Mutating a minibinder against a Helcococcus PTS EIIB protein

The binder covers a surface built from strands and neighbouring loops, with hydrophobic side chains flanked by charged ones. This surface belongs to the target, a PTS EIIB type-1 domain-containing protein from Helcococcus, and the binder is a helical miniprotein of 75 residues. However believable they seem, all structures and binding effects here are computed, not measured.

Target sequence: MNTSDLTVSILEGLGGIENIQSMSNCKTRIRVEVNDIEKVNQADLKLIYGIIGVVPFGSQIQIILGQKTEEIAEVFFNKLKIKNGNK

Starting binder: DEEERLQKVANEILDRLGKKAKSKGSAEIAAEFPEAASEIIKAFKEQGLDEEEGEAVAEDLKELGEEMEEEIENQ

Predicted structure:
């Protein structure tokens, strides 16, 4: 599964790009602040190839990706920039 | 398939951690993250999974616990 397909799958599991307030990352994990935690499908996220784990905390979802994190974060940020650039 | 086994082992540990993180305060959450990190390292070694990946995940879990503790304290 390539980085773009993986990112799209993660976005869908998070309830779509409209449900995402912000995103940040470290070396092995992305941290996503969402508008509505009830729209997040944690079971689907856990099944995506390459996701090591999912840790919810309040309105945040922590997705542990390991070595692929920085590649995924870059694509994720670019999609968020396109959304925000249309404001 | 080693990737699938790795995901299953990690998911069992992290799912338990995630349920605790949803329901607990910062001090209890912070204590659970180092414990989960140790469980990841031990399970990966015992099951012959990629130990370097286990160590990376364990280190990240410790950092995650610190981040969550800081966020709660700043509220």
């Amino acid at each position: 599964m390539n980085t773009s397909d993986l990112t799209v799958s993660i976005l869908e599991g998070l309830g779509g790009i409209e449900n995402i307030q912000s995103m940040s990352n470290c070396k092995t994990r992305i941290r996503v602040e969402v508008n509505d935690i009830e729209k997040v499908n944690q079971a689907d996220l856990k099944l995506i190839y390459g996701i090591i784990g999912v840790v919810p905390f309040g309105s945040q979802i922590q997705i542990i990706l390991g070595q692929k994190t920085e590649e995924i974060a870059e694509v994720f940020f670019n999609k968020l920039k396109i959304k925000n650039g249309n404001k | 398939d080693e990737e699938e086994r790795l995901q299953k082992v990690a998911n069992e540990i992290l799912d338990r951690l995630g349920k605790k993180a949803k329901s607990k305060g910062s001090a209890e959450i912070a204590a659970e993250f180092p414990e989960a990190a140790s469980e990841i390292i031990k399970a990966f070694k015992e099951q012959g999974l990629d130990e370097e990946e286990g160590e990376a995940v364990a280190e990240d879990l410790k950092e995650l616990g610190e981040e969550m503790e800081e966020e709660i304290e700043n509220q």

Each mutant is made from the running best, initially the starting binder, and compared with it. Mutations always refer to binder residues.

Q: In helix 1, binder Glu3 rests against target Tyr49, and binder Leu14 against target Ile52, Gly53 and Ile64. What does Glu3Met/Leu14Ile do?

A: This mutant is expected to be a stronger binder and becomes the running best. Both new residues keep the same partners, and binder Asn11 gains a hydrogen bond to the backbone of target Ile51. Methionine may suit the aromatic ring better, or isoleucine may fit more snugly, but their effects cannot be separated.

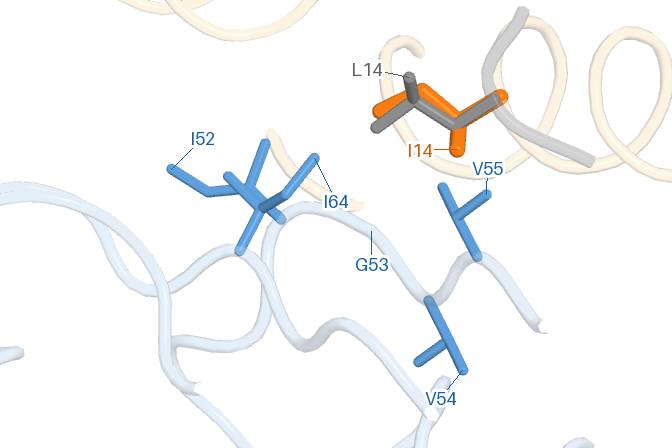
Leu14Ile is shown near target Ile52, Val55 and Ile64, with the old side chain gray, the new one orange and target residues blue. Here and below, any dashes link polar atoms that lie close in one sampled model; only those that persist from model to model count as bonds in the text.

Q: Binder Ala30, in helix 2, has no lasting contact with the target. How does Ala30Val fare?

A: Predicted binding is about the same, so the running best stays. Valine also finds no partner, which probably explains the result, although some contacts shift elsewhere.

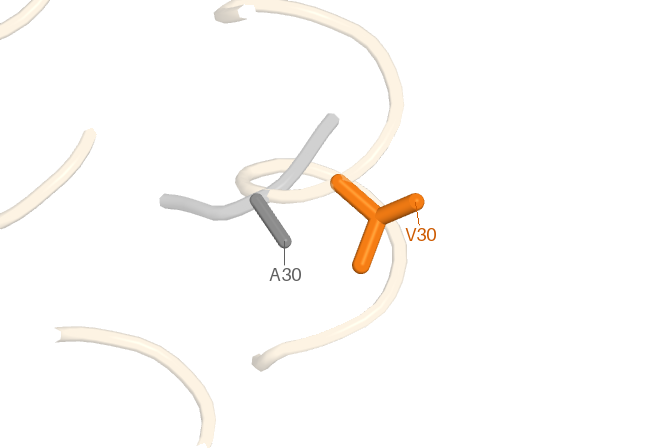
Ala30Val is shown, with no target residue near enough to draw.

Q: Binder Ile14 touches target Ile52, Gly53 and Ile64. In helix 3, Asp60 hydrogen-bonds to target Thr28 and pairs with Arg29, while binder Glu67 forms salt bridges with target Arg29 and Arg31. What follows from Ile14Lys/Asp60Thr/Glu67Ala?

A: A much weaker binder is expected, and it cannot be placed reliably on the target. Putting a charge on a hydrophobic patch and removing the arginines' acidic partners could both contribute.

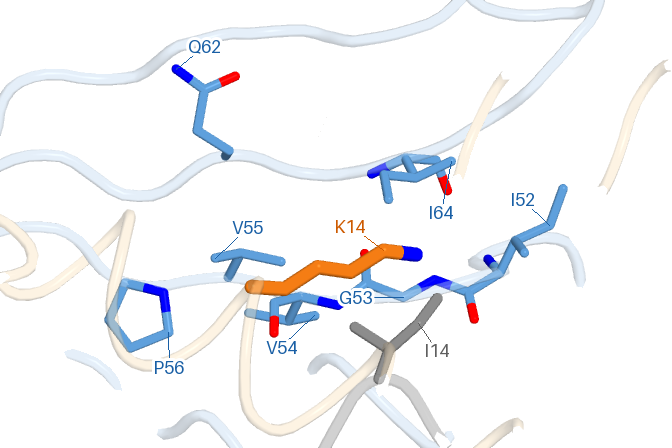
Ile14Lys is laid onto the earlier pose, near target Ile52, Val55 and Ile64.

Q: In helix 1, Glu4 touches target Tyr49. Binder Gln7 lies along the same target loop, hydrogen-bonding to the backbone of Ile48, Gly50 and Ile51. What about Glu4Ile/Gln7His?

A: The mutant is expected to be a weaker binder. Ile4 still meets target Tyr49, but His7 touches target Gly50 and Ile52 without those hydrogen bonds. A rigid ring probably cannot reproduce the bonding of glutamine's flexible amide, though neither mutation is tested alone.

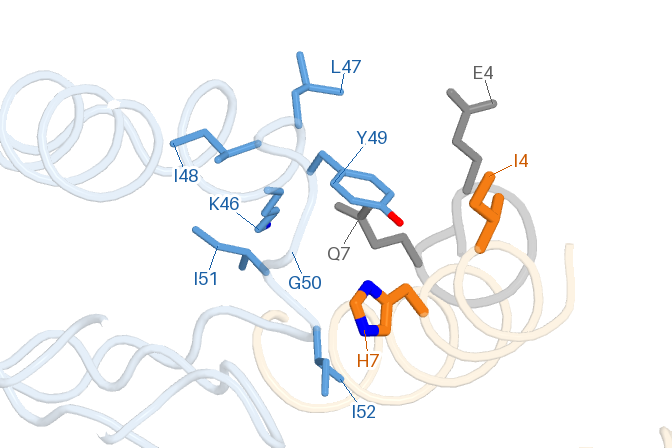
Glu4Ile/Gln7His is shown beside target residues Lys46 to Ile52.

Q: The binder's first residue, Asp1, hydrogen-bonds to target Tyr49, binder Gln7 holds that loop's backbone, and Phe33 in helix 2 grazes target Val55. How does Asp1His/Gln7His/Phe33Val compare?

A: It is expected to be a much weaker binder. His1 and Val33 make no lasting contact, and His7 touches only target Ile52. Losing the hydrogen bonds to the loop is a likely cause, perhaps compounded by the smaller side chain at position 33.

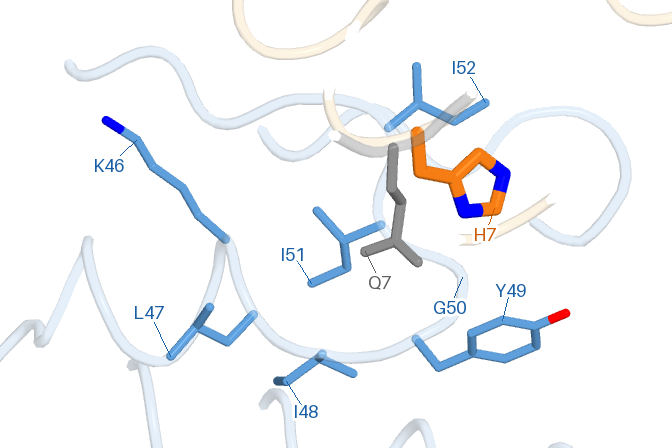
Gln7His is shown with target residues Lys46 to Ile52.

Q: Binder Gln7 bonds to the target's loop backbone, and binder Asp60 to target Thr28 and Arg29. What is the effect of Gln7Asp/Asp60Lys?

A: The prediction is a much weaker binder, with no trustworthy bound arrangement. Aspartate lacks glutamine's hydrogen-bond donor, and lysine would bring positive charge to target Arg29, so either could be responsible.

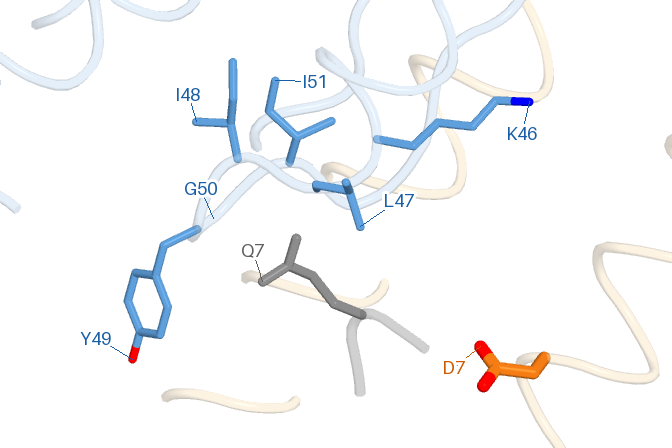
Gln7Asp is laid onto the earlier pose, beside target residues Lys46 to Ile51.

Q: Binder Leu64, in helix 3, sits against target Arg29, Val55 and Gln62. What happens with Leu64Ile?

A: A stronger binder is expected, and the mutation is carried forward. Isoleucine keeps those partners and also reaches the target's own Ile64. Binder Phe33 settles against target Val55, and binder Glu63 pairs with target Arg29. Branching nearer the backbone seems to fit these strands better.

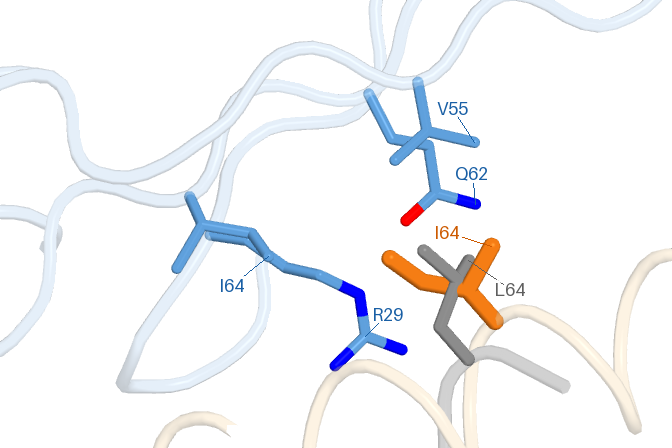
Leu64Ile is shown with target Arg29, Val55, Gln62 and Ile64.

Q: Binder Glu4 touches target Tyr49, Asn11 in helix 1 bonds to the backbone of target Ile51, and Glu71 in helix 3 skims target Phe57 and Gln60. What does Glu4Leu/Asn11Gln/Glu71Lys do?

A: It is expected to give a stronger binder, the new running best. Leu4 stays on target Tyr49, and the longer Gln11 bonds to the backbone of target Lys46 as well as Ile51. Lys71 leans on target Phe57 and forms a salt bridge with Glu33. Better reach and charge matching may both help.

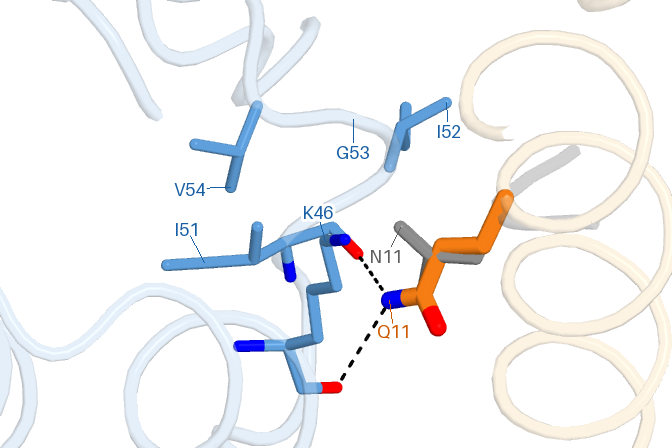
Asn11Gln is shown with target Lys46 and Ile51 to Val54.

Q: Binder Lys71 now contacts target Glu33 and Phe57. How does Lys71Glu fare?

A: This reversal is expected to make a much weaker binder. Glutamate still touches target Phe57, but the salt bridge disappears and hydrogen bonds from helix 1 rearrange. As the only mutation, it shows that position 71 matters here, probably because target Glu33 favors an opposite charge.

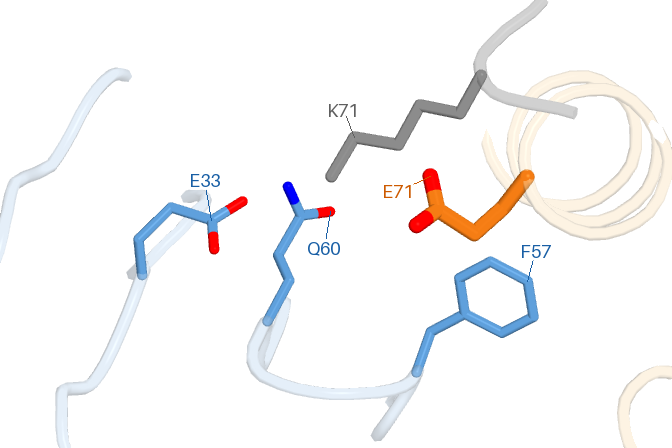
Lys71Glu is shown with target Glu33, Phe57 and Gln60.

Q: Neither binder Gly18, in the loop after helix 1, nor Glu32, in helix 2, holds a contact with the target. What comes of Gly18Pro/Glu32His?

A: The mutant is expected to be a stronger binder, and both mutations are kept. Pro18 brushes target Pro56 and Phe57, His32 has no partner, and binder Gln11 moves its hydrogen bonding to the backbone of target Val54. Proline may stiffen the loop, but the contacts do not clearly explain the gain.

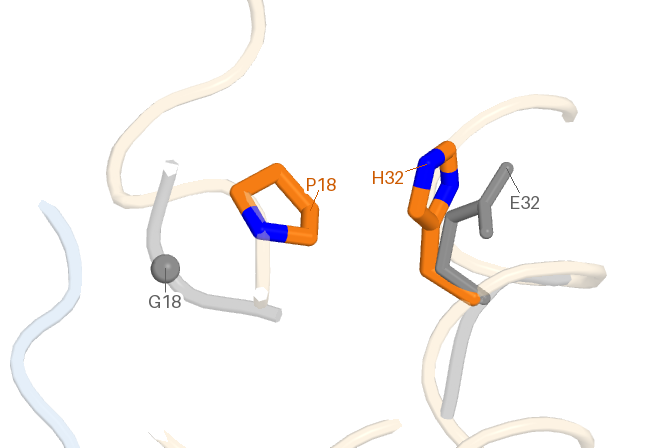
Gly18Pro/Glu32His is shown with the old binder laid onto the new pose and no target residue near enough to draw.

Q: Binder Ala10, in helix 1, lightly touches target Ile52. What does Ala10Ser change?

A: A weaker binder is expected. Serine lies against target Ile52 and bonds to its backbone, but binder Gln7, Lys19 and Ile29 lose interactions with target Ile51, Gly58 and Phe57, respectively. In this mutant, the new bond may not repay those losses.

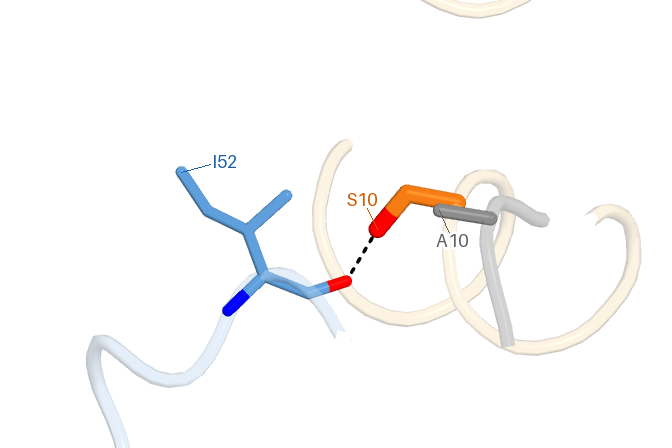
Ala10Ser is shown beside target Ile52.

Q: Binder loop residue Ala21 just reaches target Phe57, and binder Phe33 rests on target Val55. How does Ala21Leu/Phe33Trp compare?

A: It is expected to be a weaker binder. Both larger residues contact the same partners, yet binder Ile29 leaves target Phe57 and binder Lys19 loses its backbone bond to target Gly58. The added bulk may displace the binder's loop.

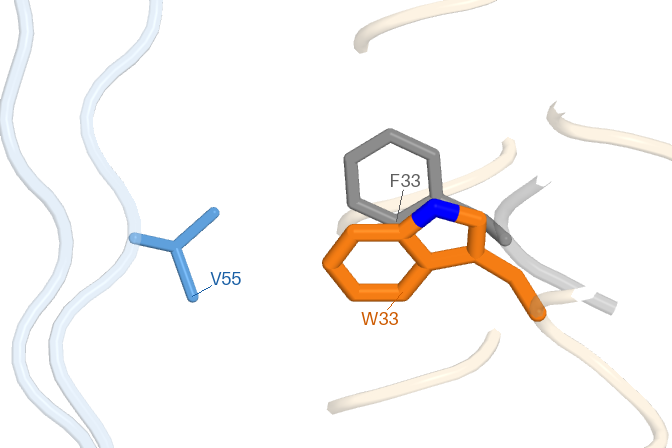
Phe33Trp is shown beside target Val55.

Q: Binder Pro18 brushes target Pro56 and Phe57, while Ile29 in helix 2 lies against that same phenylalanine. What about Pro18Lys/Ile29Pro?

A: The expectation is a much weaker binder. Lys18 touches target Pro56 and bonds to the backbone of Val54, but sits near the positive target Lys46. Pro29 loses contact. Charge repulsion and a helix disturbed by proline are both plausible causes.

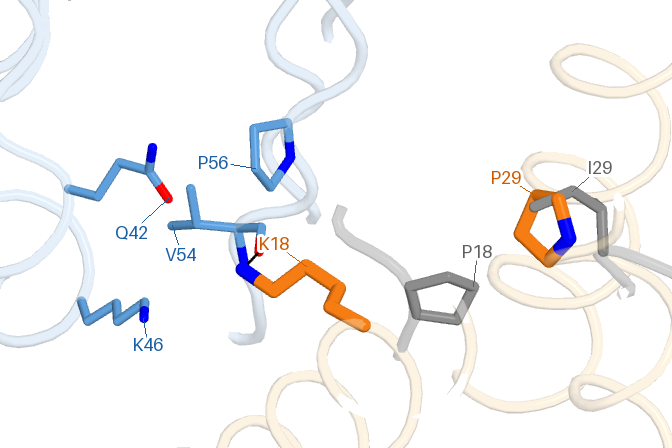
Pro18Lys/Ile29Pro is shown with target Lys46, Val54 and Pro56, the old binder laid onto the new pose.

Q: In the binder's loop, Leu17 grazes target Val55, and Lys20 grazes target Phe57 and Gly58. What follows from Leu17Gly/Lys20His?

A: This mutant is expected to be a much weaker binder. Gly17 has no partner and His20 meets target Pro56, while binder Lys19 and Ile29 lose their hold on target Pro56 to Gly58. Glycine may leave the loop too flexible, though histidine could share the blame.

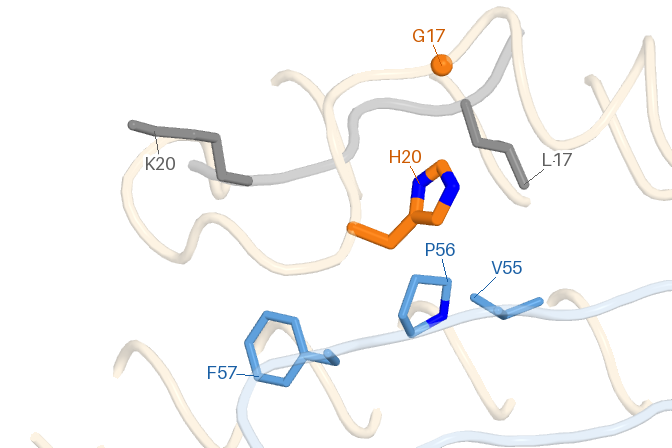
Leu17Gly/Lys20His is shown with target Val55, Pro56 and Phe57, the old binder laid onto the new pose.

Q: Asp15, in binder helix 1, forms a salt bridge with target Lys46, and binder Ile64 sits against target Arg29, Val55 and Gln62. What does Asp15Phe/Ile64Val do?

A: A much weaker binder is predicted. Neither new residue keeps a steady contact, and the binder shifts on the target. Removing a charge pair while shortening a hydrophobic side chain probably loosens both helices.

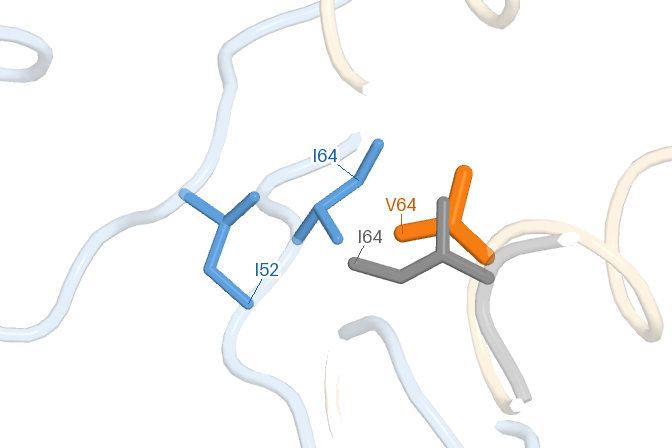
Ile64Val is shown with target Ile52 and Ile64, the old binder laid onto the new pose.

Q: Binder Ala10 lightly touches target Ile52, while Glu69 and Glu73 in helix 3 have no regular target partners. How does Ala10Ser/Glu69Ala/Glu73Asp fare?

A: It is expected to bind about equally well, and the running best stays. Ser10 again touches target Ile52 and bonds to its backbone, while Ala69 and Asp73 remain off the interface. The losses seen with serine alone do not appear, for reasons the contacts leave unclear.

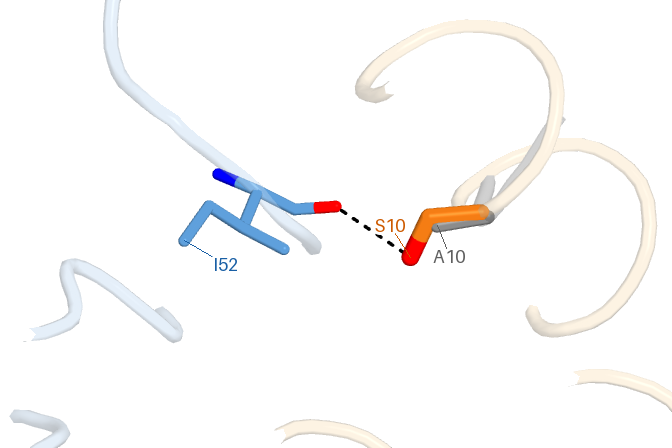
Ala10Ser is shown next to target Ile52.

The best design overall carries Glu3Met/Glu4Leu/Asn11Gln/Leu14Ile/Gly18Pro/Glu32His/Leu64Ile/Glu71Lys and is expected to be a much stronger binder than the starting one.

Final binder: DEMLRLQKVAQEIIDRLPKKAKSKGSAEIAAHFPEAASEIIKAFKEQGLDEEEGEAVAEDLKEIGEEMEEKIENQ

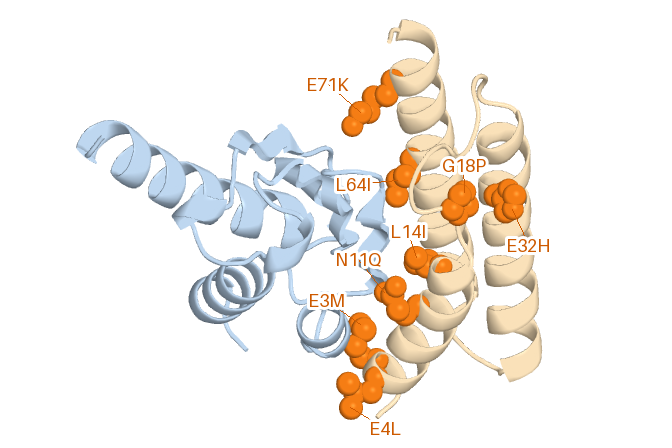
The final complex is shown with the target pale blue, the binder pale orange and side chains that differ from the start as orange spheres.

Along binder helix 1, the predictions favor hydrophobic residues at positions 3 and 4 against target Tyr49, glutamines at 7 and 11 for bonding to the target's backbone, and an acid at 15 for target Lys46. Binder Ile14, Phe33 and Ile64 cover target Val55, while binder Ile29, Met68 and Ile72 cover target Phe57. On helix 3, they favor acids at 60, 63 and 67 facing the target's Arg29 and Arg31, and lysine at 71 facing target Glu33. Binder Ile64 and Lys71 have the most direct support, since the rest is inferred from combined mutations or modelled contacts.

The predictions also favor a binder loop with Leu17 and Pro18 that keeps Lys19 bonded to the backbone of target Gly58. They argue against replacing binder Gln7, putting charge on the hydrophobic patch, bringing like charges together, and crowding or loosening that loop.